The target is the sulfur carrier subunit of molybdopterin synthase from a TACK group archaeon, a small protein that supplies sulfur for molybdenum cofactor synthesis. Its binding site is a face of beta sheet with the surrounding loops and the start of the C-terminal tail.

Target sequence: MKVEVRAFATLSNLVGGGFLEVELPEGSTVGDLLADLARRLGRPFREAVMEEDGHLSKYVKVFVSGRDIDFLSGLDTTLKDGDEVALLPLAGGG

Starting binder, a helical minibinder of 84 residues: SKLRRKKIEKFLKDLQKIADKYEGKNHKALLKRLEKLIKEYDDEYSREKLKVLIEFAKVTNISDDVIKLIQWFVRVGKKQLKQQ

The predicted pose of the binder on its target:
């Protein structure tokens, strides 16, 4: 299956100008997508988007087809063919 | 429902108008317009998107970044309405 990834603001510099198509196995999750992106894009992406324990950074929001994954199953949210995934930086705890 | 669909369509239209009007404009003016728009909506869908846009606008200080996110929300929102 194919998903579209868009990254905004400062995250766009880490994702080939802000847009990437990613092919994943059927049944893959948001967490699987982020792991795949970390392999493709390397340490700068992984450090910006993920915590050391594998959780999502509190300074990054992830949307799947317009819905914040916090209202879905978080990183366990299942993706489907044609989903649009957005990564955007937001102010974290401060 | 058809009422919920119409409200979402109006919201996406309002967002598109903001994107068109504020392209290349002052960031403070764009932020103020979003802060005004959220007062016109009481539904969870619209307010969720507007809260994110307002928070993002405060983080980035670059109107083009906010316009791109608005355009993305409009595109995916329209796509979801077609799938219903």
């Amino acid at each position: 299956m194919k998903v579209e990834v868009r990254a905004f603001a400062t995250l766009s510099n880490l994702v080939g100008g802000g847009f990437l198509e990613v092919e994943l196995p059927e049944g893959s999750t948001v967490g699987d997508l982020l792991a795949d992106l970390a392999r493709r894009l390397g340490r700068p992406f992984r450090e910006a988007v993920m915590e050391e324990d594998g959780h999502l950074s509190k300074y990054v929001k992830v949307f799947v087809s317009g819905r914040d994954i916090d209202f879905l199953s978080g990183l366990d949210t299942t993706l489907k063919d044609g989903d649009e995934v957005a990564l955007l930086p937001l102010a974290g705890g401060g | 429902s058809k009422l919920r669909r119409k409200k979402i369509e109006k919201f996406l239209k309002d967002l598109q108008k903001i994107a068109d009007k504020y392209e290349g404009k002052n960031h403070k003016a764009l932020l103020k317009r979003l802060e005004k728009l959220i007062k016109e909506y009481d539904d969870e869908y619209s307010r969720e998107k507007l809260k994110v846009l307002i928070e993002f606008a405060k983080v980035t200080n670059i109107s083009d970044d906010v316009i791109k996110l608005i355009q993305w929300f409009v595109r995916v929102g329209k796509k979801q309405l077609k799938q219903q």

The sheet presents Phe8, Phe63 and Leu88 beside the charged Arg6 and Glu84, and the binder covers them with helices 3 and 4. All structures and binding effects here come from computation, not experiment. Every edit is to the binder, and each design is compared with its parent, the best design so far.

The first design carries K49W, F56Y, K68M and W72D. Lys49 hydrogen-bonds to the backbone of target Gly66, Phe56 rests on target Ala9 and Leu88 through Leu90, and Lys68 lies on target Phe8. Trp72 spans the target's Phe8 and Phe63 and hydrogen-bonds to its Glu84. The predicted complex is far less stable, and no reliable pose emerges. A small, charged aspartate replacing the central indole is the likeliest cause, though the edits cannot be separated.

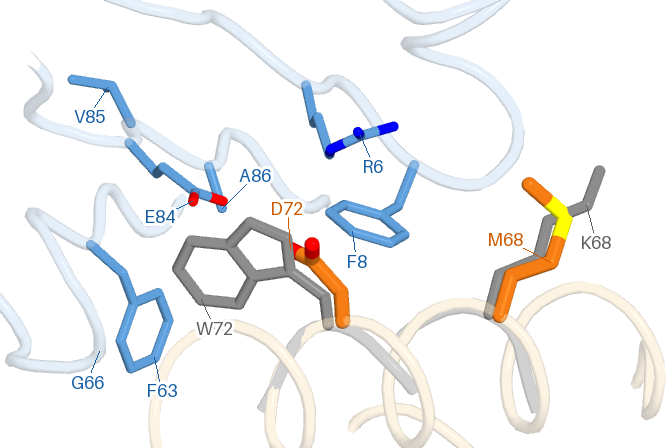
W72D and K68M laid onto the parent's pose near target Phe8, Phe63 and Glu84, with old side chains gray, new ones orange and target residues blue. Each close-up shows one of several predicted models, with close polar atoms joined by dashes; some don't hold up in repeat predictions, and the text doesn't count them.

K49I, E55R and K68E come next. Lys49 sits near the like charge of target Arg67, Glu55 touches target Leu90, and Lys68 touches target Phe8. The variant improves predicted binding and becomes the parent. Ile49 only grazes target Gly66, while Arg55 keeps Leu90 despite nearby target Lys61. Glu68 keeps Phe8 and adds a salt bridge to target Arg6. A better match to the two target arginines may explain the gain.

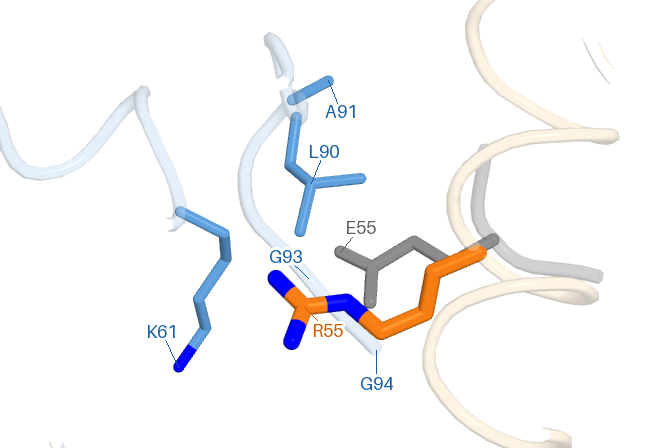
E55R beside target Lys61, Leu90 and Ala91.

Another design combines E48D, R55K, V76Q and K79V. Glu48 pairs with target Arg67 and touches target Phe71, Arg55 meets target Leu90, and Val76 lies against target Ser65 and Glu84. Lys79 bridges to Glu84 and hydrogen-bonds to the backbone of target Gly82. Computationally, this binder compares very unfavorably with the parent. Gln76 gains a hydrogen bond to Glu84 and Lys55 keeps Leu90, but Asp48 loses its salt bridge and Val79 loses contact altogether. The shorter side chains probably cannot reach their former partners.

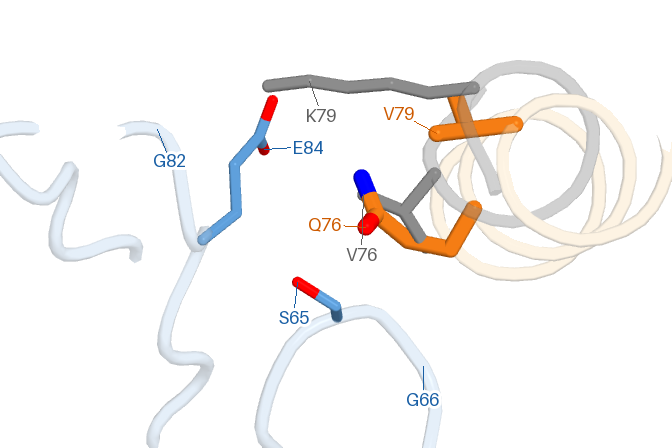
V76Q and K79V beside target Ser65, Gly82 and Glu84.

L69Q, F73V and R75E all fall on helix 4. Leu69 covers target Phe8 and Leu88, Phe73 covers target Phe63 and Gly66, and Arg75 pairs with target Glu84. The binder is predicted to hold the target much less firmly, with no dependable pose. The edits plausibly strip hydrophobic cover from the sheet while turning an attraction to Glu84 into repulsion.

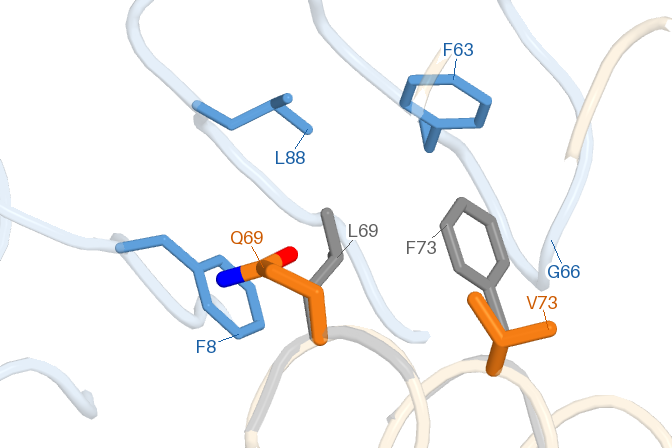
L69Q and F73V laid onto the parent's pose near target Phe8, Phe63 and Leu88.

The next edits are V52M, V59Y, F73T and Q80Y. Val52 and Phe73 share target Phe63, Val59 meets target Leu90 and Ala91, and Gln80 touches target Ser65. This design is expected to bind far worse. Met52 reaches target Leu88 and Tyr59 reaches target Pro89, but Thr73 and Tyr80 make no lasting contact, and binder Glu48 leaves target Phe71. Extra bulk elsewhere apparently cannot replace the ring over Phe63.

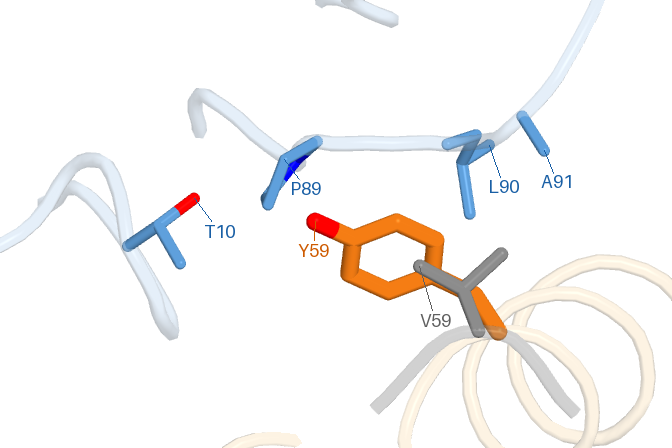
V59Y beside target Pro89, Leu90 and Ala91.

N26E, E48I and Q80E follow. Asn26 lies in a loop off the interface, and Gln80 touches target Ser65. Glu48 pairs with target Arg67 but also presses against the target's Phe71 and like-charged Asp68. Predicted binding improves, and this design becomes the parent. Ile48 lies on both target Phe63 and Phe71, and Glu80 forms a salt bridge with target Lys80, though near target Asp83. Glu26 makes no contact. A hydrocarbon side chain probably suits the two rings better than a carboxylate, and the new ion pair may also help.

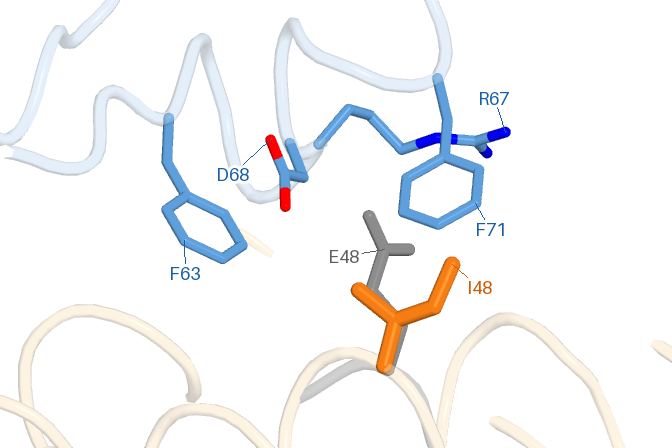
E48I among target Phe63, Arg67, Asp68 and Phe71.

A further design carries R4Y, E68Q, L69I and Q83H. Arg4 is near target Arg67, and Gln83 grazes target Lys80. Glu68 now touches only target Phe8, and Leu69 covers Phe8 and target Leu88. The modelled complex is about as stable as before, so the parent stays. Gln68 and Ile69 preserve the packing, while Tyr4 and His83 make no contact. Position 68 appears not to need a charge, and position 69 accepts a similar aliphatic shape.

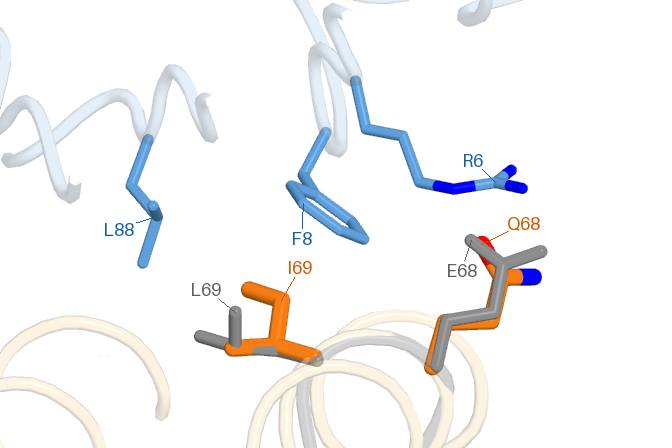
L69I and E68Q beside target Arg6, Phe8 and Leu88.

E9K, V52A, N61G and E68M are made together. Glu9 and Asn61 are off the interface, Val52 touches target Phe63, and Glu68 touches target Phe8. The variant improves computed binding and takes over as parent. Ala52 and Met68 keep those partners, Lys9 and Gly61 touch no target residue, and binder Phe56 loses target Leu90. The contacts do not explain the gain. Methionine may suit an aromatic neighbor better, or glycine may ease the binder's loop.

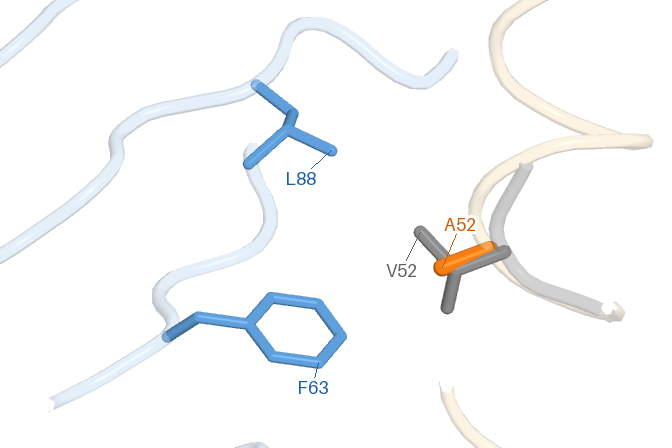
V52A beside target Phe63 and Leu88.

The following design carries I48Y, L69W and V76H. Ile48 meets target Phe63 and Phe71, Leu69 meets target Phe8 and Leu88, and Val76 meets target Ser65 and Glu84. In the calculation it binds far less favorably than the parent. Tyr48 hydrogen-bonds to target Lys61 and Asp70, His76 hydrogen-bonds to Glu84, and Trp69 reaches Phe63. However, binder residues 48, 52 and 73 all lose Phe63, suggesting that the larger side chains disturb a close fit.

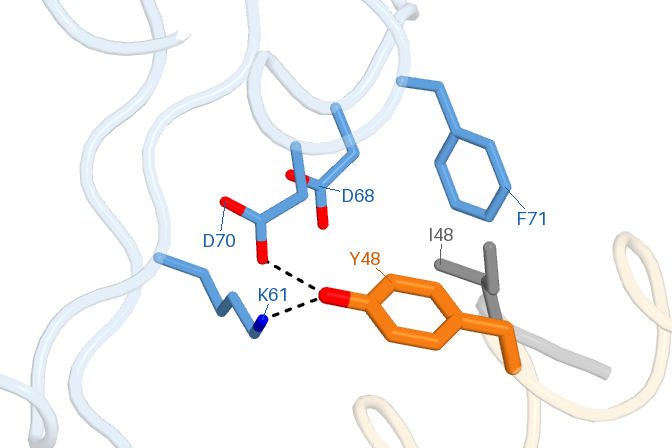
I48Y near target Lys61, Asp70 and Phe71, with the parent laid onto the new pose.

With L3E, E44D and R55K, the edits move to the margins. Leu3 has no target partner, Glu44 brushes target Phe71, and Arg55 lies on target Leu90 and hydrogen-bonds to its backbone. The binder is predicted to hold about as firmly, and the parent is kept. Glu3 and Asp44 make no contact, and Lys55 retains the packing without the hydrogen bond, which therefore seems dispensable.

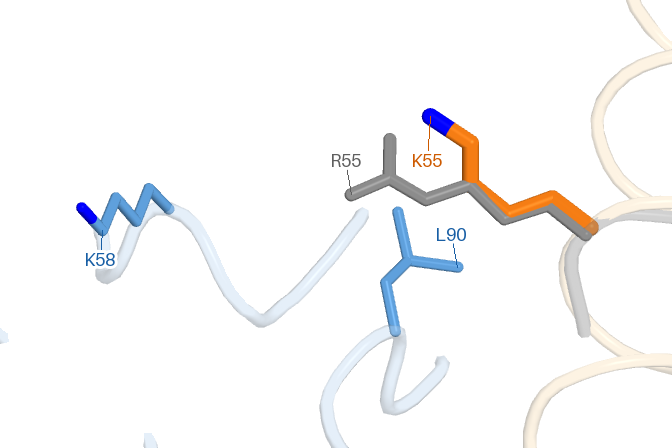
R55K beside target Lys58 and Leu90.

Next are M68R, W72V and E80D. Met68 lies on target Phe8, and Glu80 touches target Ser65. Trp72 stretches across the target's Arg6, Phe8, Phe63, Gly66 and Glu84 through Ala86. Much weaker binding is expected of this design. Val72 and Arg68 only skim the surface, although Asp80 finds a salt bridge with target Arg67. Valine is hydrophobic but probably too small to fill the indole's place.

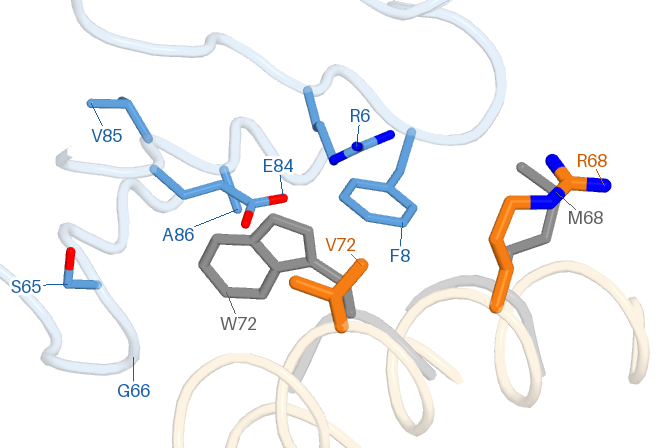
W72V and M68R near target Arg6, Phe8 and Glu84.

R55G, F56Y and K79G alter both contact helices. Arg55 holds target Leu90, Phe56 nestles among target Phe8, Ala9, Leu88 and Pro89, and Lys79 links target Gly82 and Glu84. Predicted binding is greatly weakened. Neither glycine makes contact, and Tyr56 gains a hydrogen bond to the Ala9 backbone but loses Leu88. The hydroxyl may shift the ring, and the glycines probably loosen the helices as well as removing interactions.

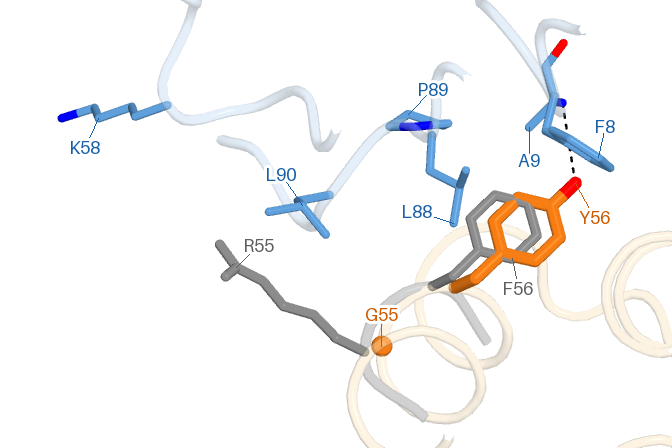
F56Y and R55G near target Ala9, Leu88 and Leu90.

Another combination is R55Q, V59F and F73H. Arg55 and Val59 lie along the target's tail at Leu90, and Phe73 covers target Phe63 and Gly66. The predicted complex is about equally stable, leaving the parent in place. Gln55 keeps Leu90, Phe59 adds target Pro89, and His73 still meets Phe63, though binder Ile48 shifts from that ring to target Asp68. A flat imidazole can apparently stand in for phenylalanine here, unless the other edits mask a cost.

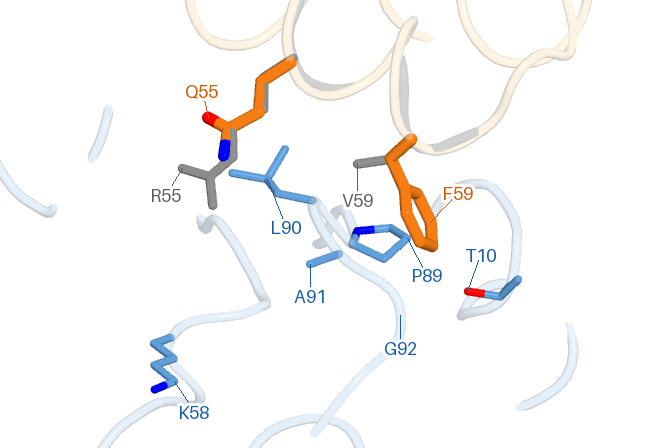
V59F and R55Q beside target Pro89, Leu90 and Ala91.

V59F returns with W72D and F73T. Val59 touches the target's tail, while Trp72 and Phe73 together cover target Phe63 and Gly66. The variant sharply reduces predicted binding and yields no trustworthy pose. Since Phe59 is tolerated in the preceding design, losing the adjacent aromatic side chains is the likelier cause.

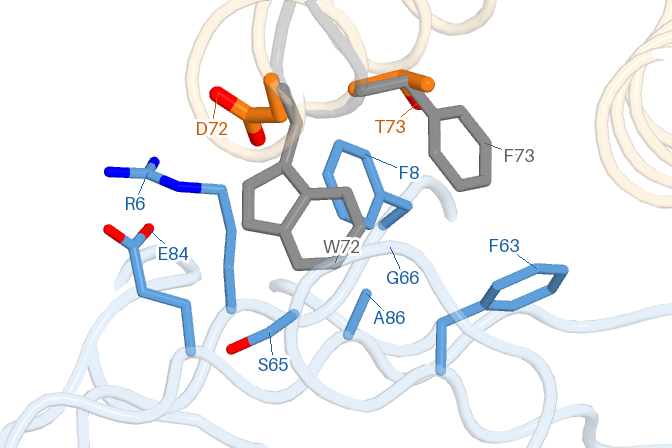
W72D and F73T laid onto the parent's pose near target Phe8, Phe63 and Gly66.

V59R, D65L and E80W change the two ends of the interface. Val59 meets target Leu90 and Ala91, Asp65 meets target Ala9, and Glu80 meets target Ser65. Computationally, this binder compares unfavorably with the parent. Arg59 trades its partners for packing and a backbone hydrogen bond at target Pro89, Leu65 keeps Ala9, and Trp80 moves to target Arg67. The new contacts may not repay those given up.

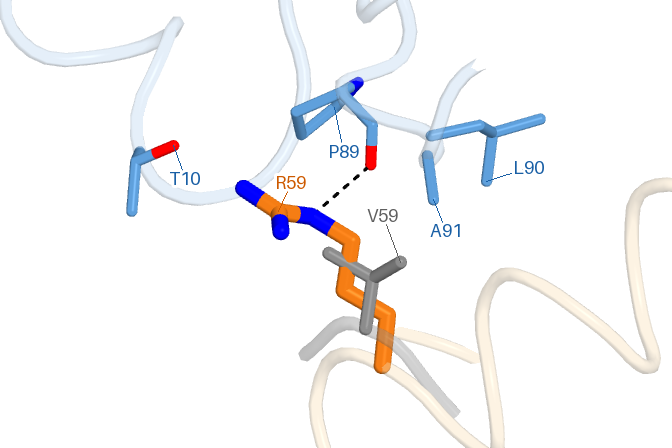
V59R beside target Pro89, Leu90 and Ala91.

The next design carries E44I, F73H and V76K. Glu44 brushes target Phe71, Phe73 covers target Phe63, and Val76 fits against target Ser65 and Glu84. The binder is modelled as holding far less firmly, and its pose is uncertain. His73 is tolerated in other company, so suspicion falls mainly on Lys76. Despite a charge complementary to Glu84, it may be too long for the space valine fills.

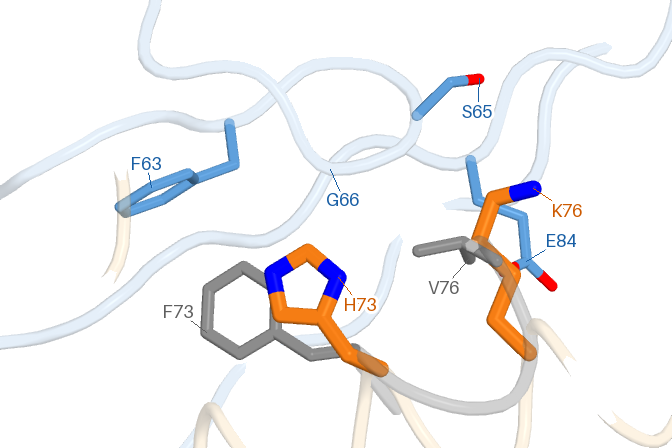
V76K and F73H near target Phe63, Ser65 and Glu84.

L69Y, F73N, R75H and E80I run along helix 4. Leu69 and Phe73 cover the target's Phe8, Leu88 and Phe63, Arg75 pairs with target Glu84, and Glu80 touches target Ser65. This design is expected to bind far worse, and no convincing pose is found. Crowding at 69, a small polar group at 73 and loss of a full charge at 75 could all contribute.

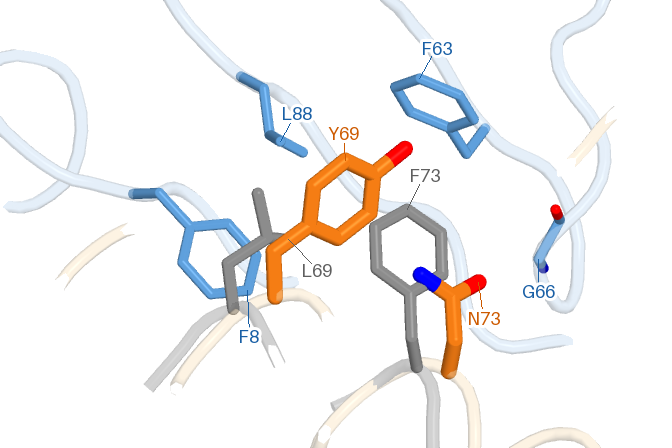
L69Y and F73N near target Phe8, Phe63 and Leu88.

R4L, I48W, V59I and M68W are introduced together. Arg4 is near target Arg67, Ile48 meets target Phe63 and Phe71, Val59 meets the target's tail, and Met68 lies on target Phe8. Computed binding falls steeply. Leu4 makes no contact and Ile59 keeps valine's partners, but Trp48 loses Phe63 and Trp68 hardly reaches Phe8. The rigid indoles seem to fit poorly where smaller hydrophobic side chains settle.

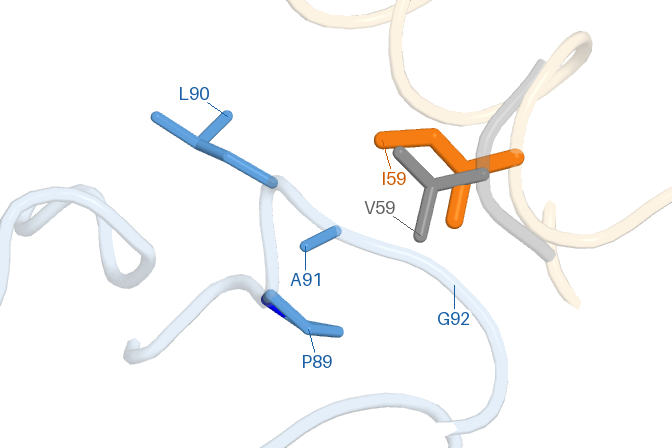
V59I beside target Pro89, Leu90 and Ala91.

Y45W, R75L and E80M form another design. Tyr45 grazes target Gly66, Arg75 pairs with target Glu84 near target Arg6, and Glu80 touches target Ser65. The predicted complex is less stable. Trp45 hydrogen-bonds to the Gly66 backbone, but Leu75 only brushes Glu84 and Met80 makes no contact. The lost salt bridge and Ser65 contact probably outweigh the new bond.

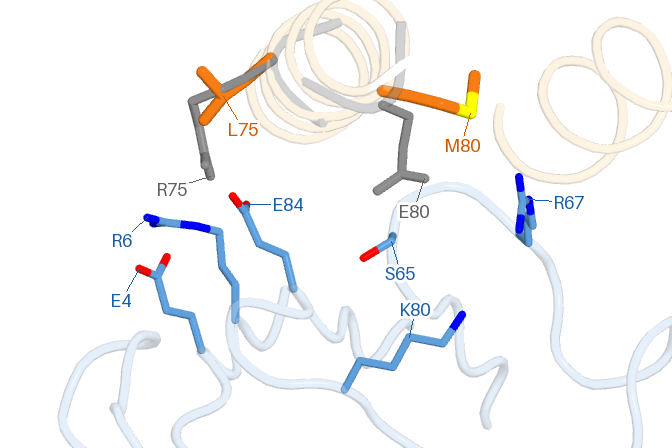
R75L and E80M near target Arg6, Ser65 and Glu84.

The best design overall is thus the parent established by E9K, V52A, N61G and E68M, which also inherits N26E, E48I, K49I, E55R and Q80E. It is predicted to bind far better than the starting binder, with a confidently modelled interface.

Final sequence: SKLRRKKIKKFLKDLQKIADKYEGKEHKALLKRLEKLIKEYDDEYSRIILKALIRFAKVTGISDDVIMLIQWFVRVGKKELKQQ

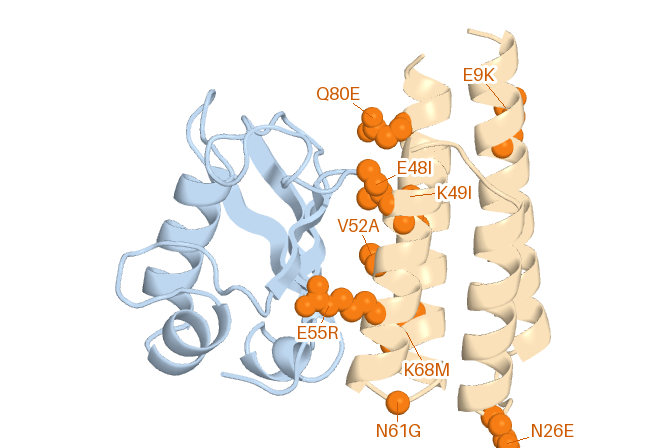
The final complex, with the target pale blue, the binder pale orange and side chains that differ from the start as orange spheres.

The predictions favor a closely fitted hydrophobic cover for the target's Phe8, Phe63 and Leu88, although no edit is tested alone. On the binder, this means tryptophan at 72, phenylalanine at 56, a ring at 73, preferably phenylalanine, and leucine or isoleucine at 69. Around these, the favored residues are modest in size: isoleucine at 48, alanine at 52, methionine at 68 and valine at 76. At the polar edge, Arg75 and Lys79 complement target Glu84, with glutamate at 80 against target Ser65. Along the target's tail there is more freedom, with arginine, lysine or glutamine accepted at 55 and valine or phenylalanine at 59. The predictions argue against shrinking the central aromatics, putting large rings at 48, 68 or 69, placing larger polar residues at 76, and removing the positive charges beside Glu84. They also give little reward for a new hydrogen bond that comes at the expense of packing.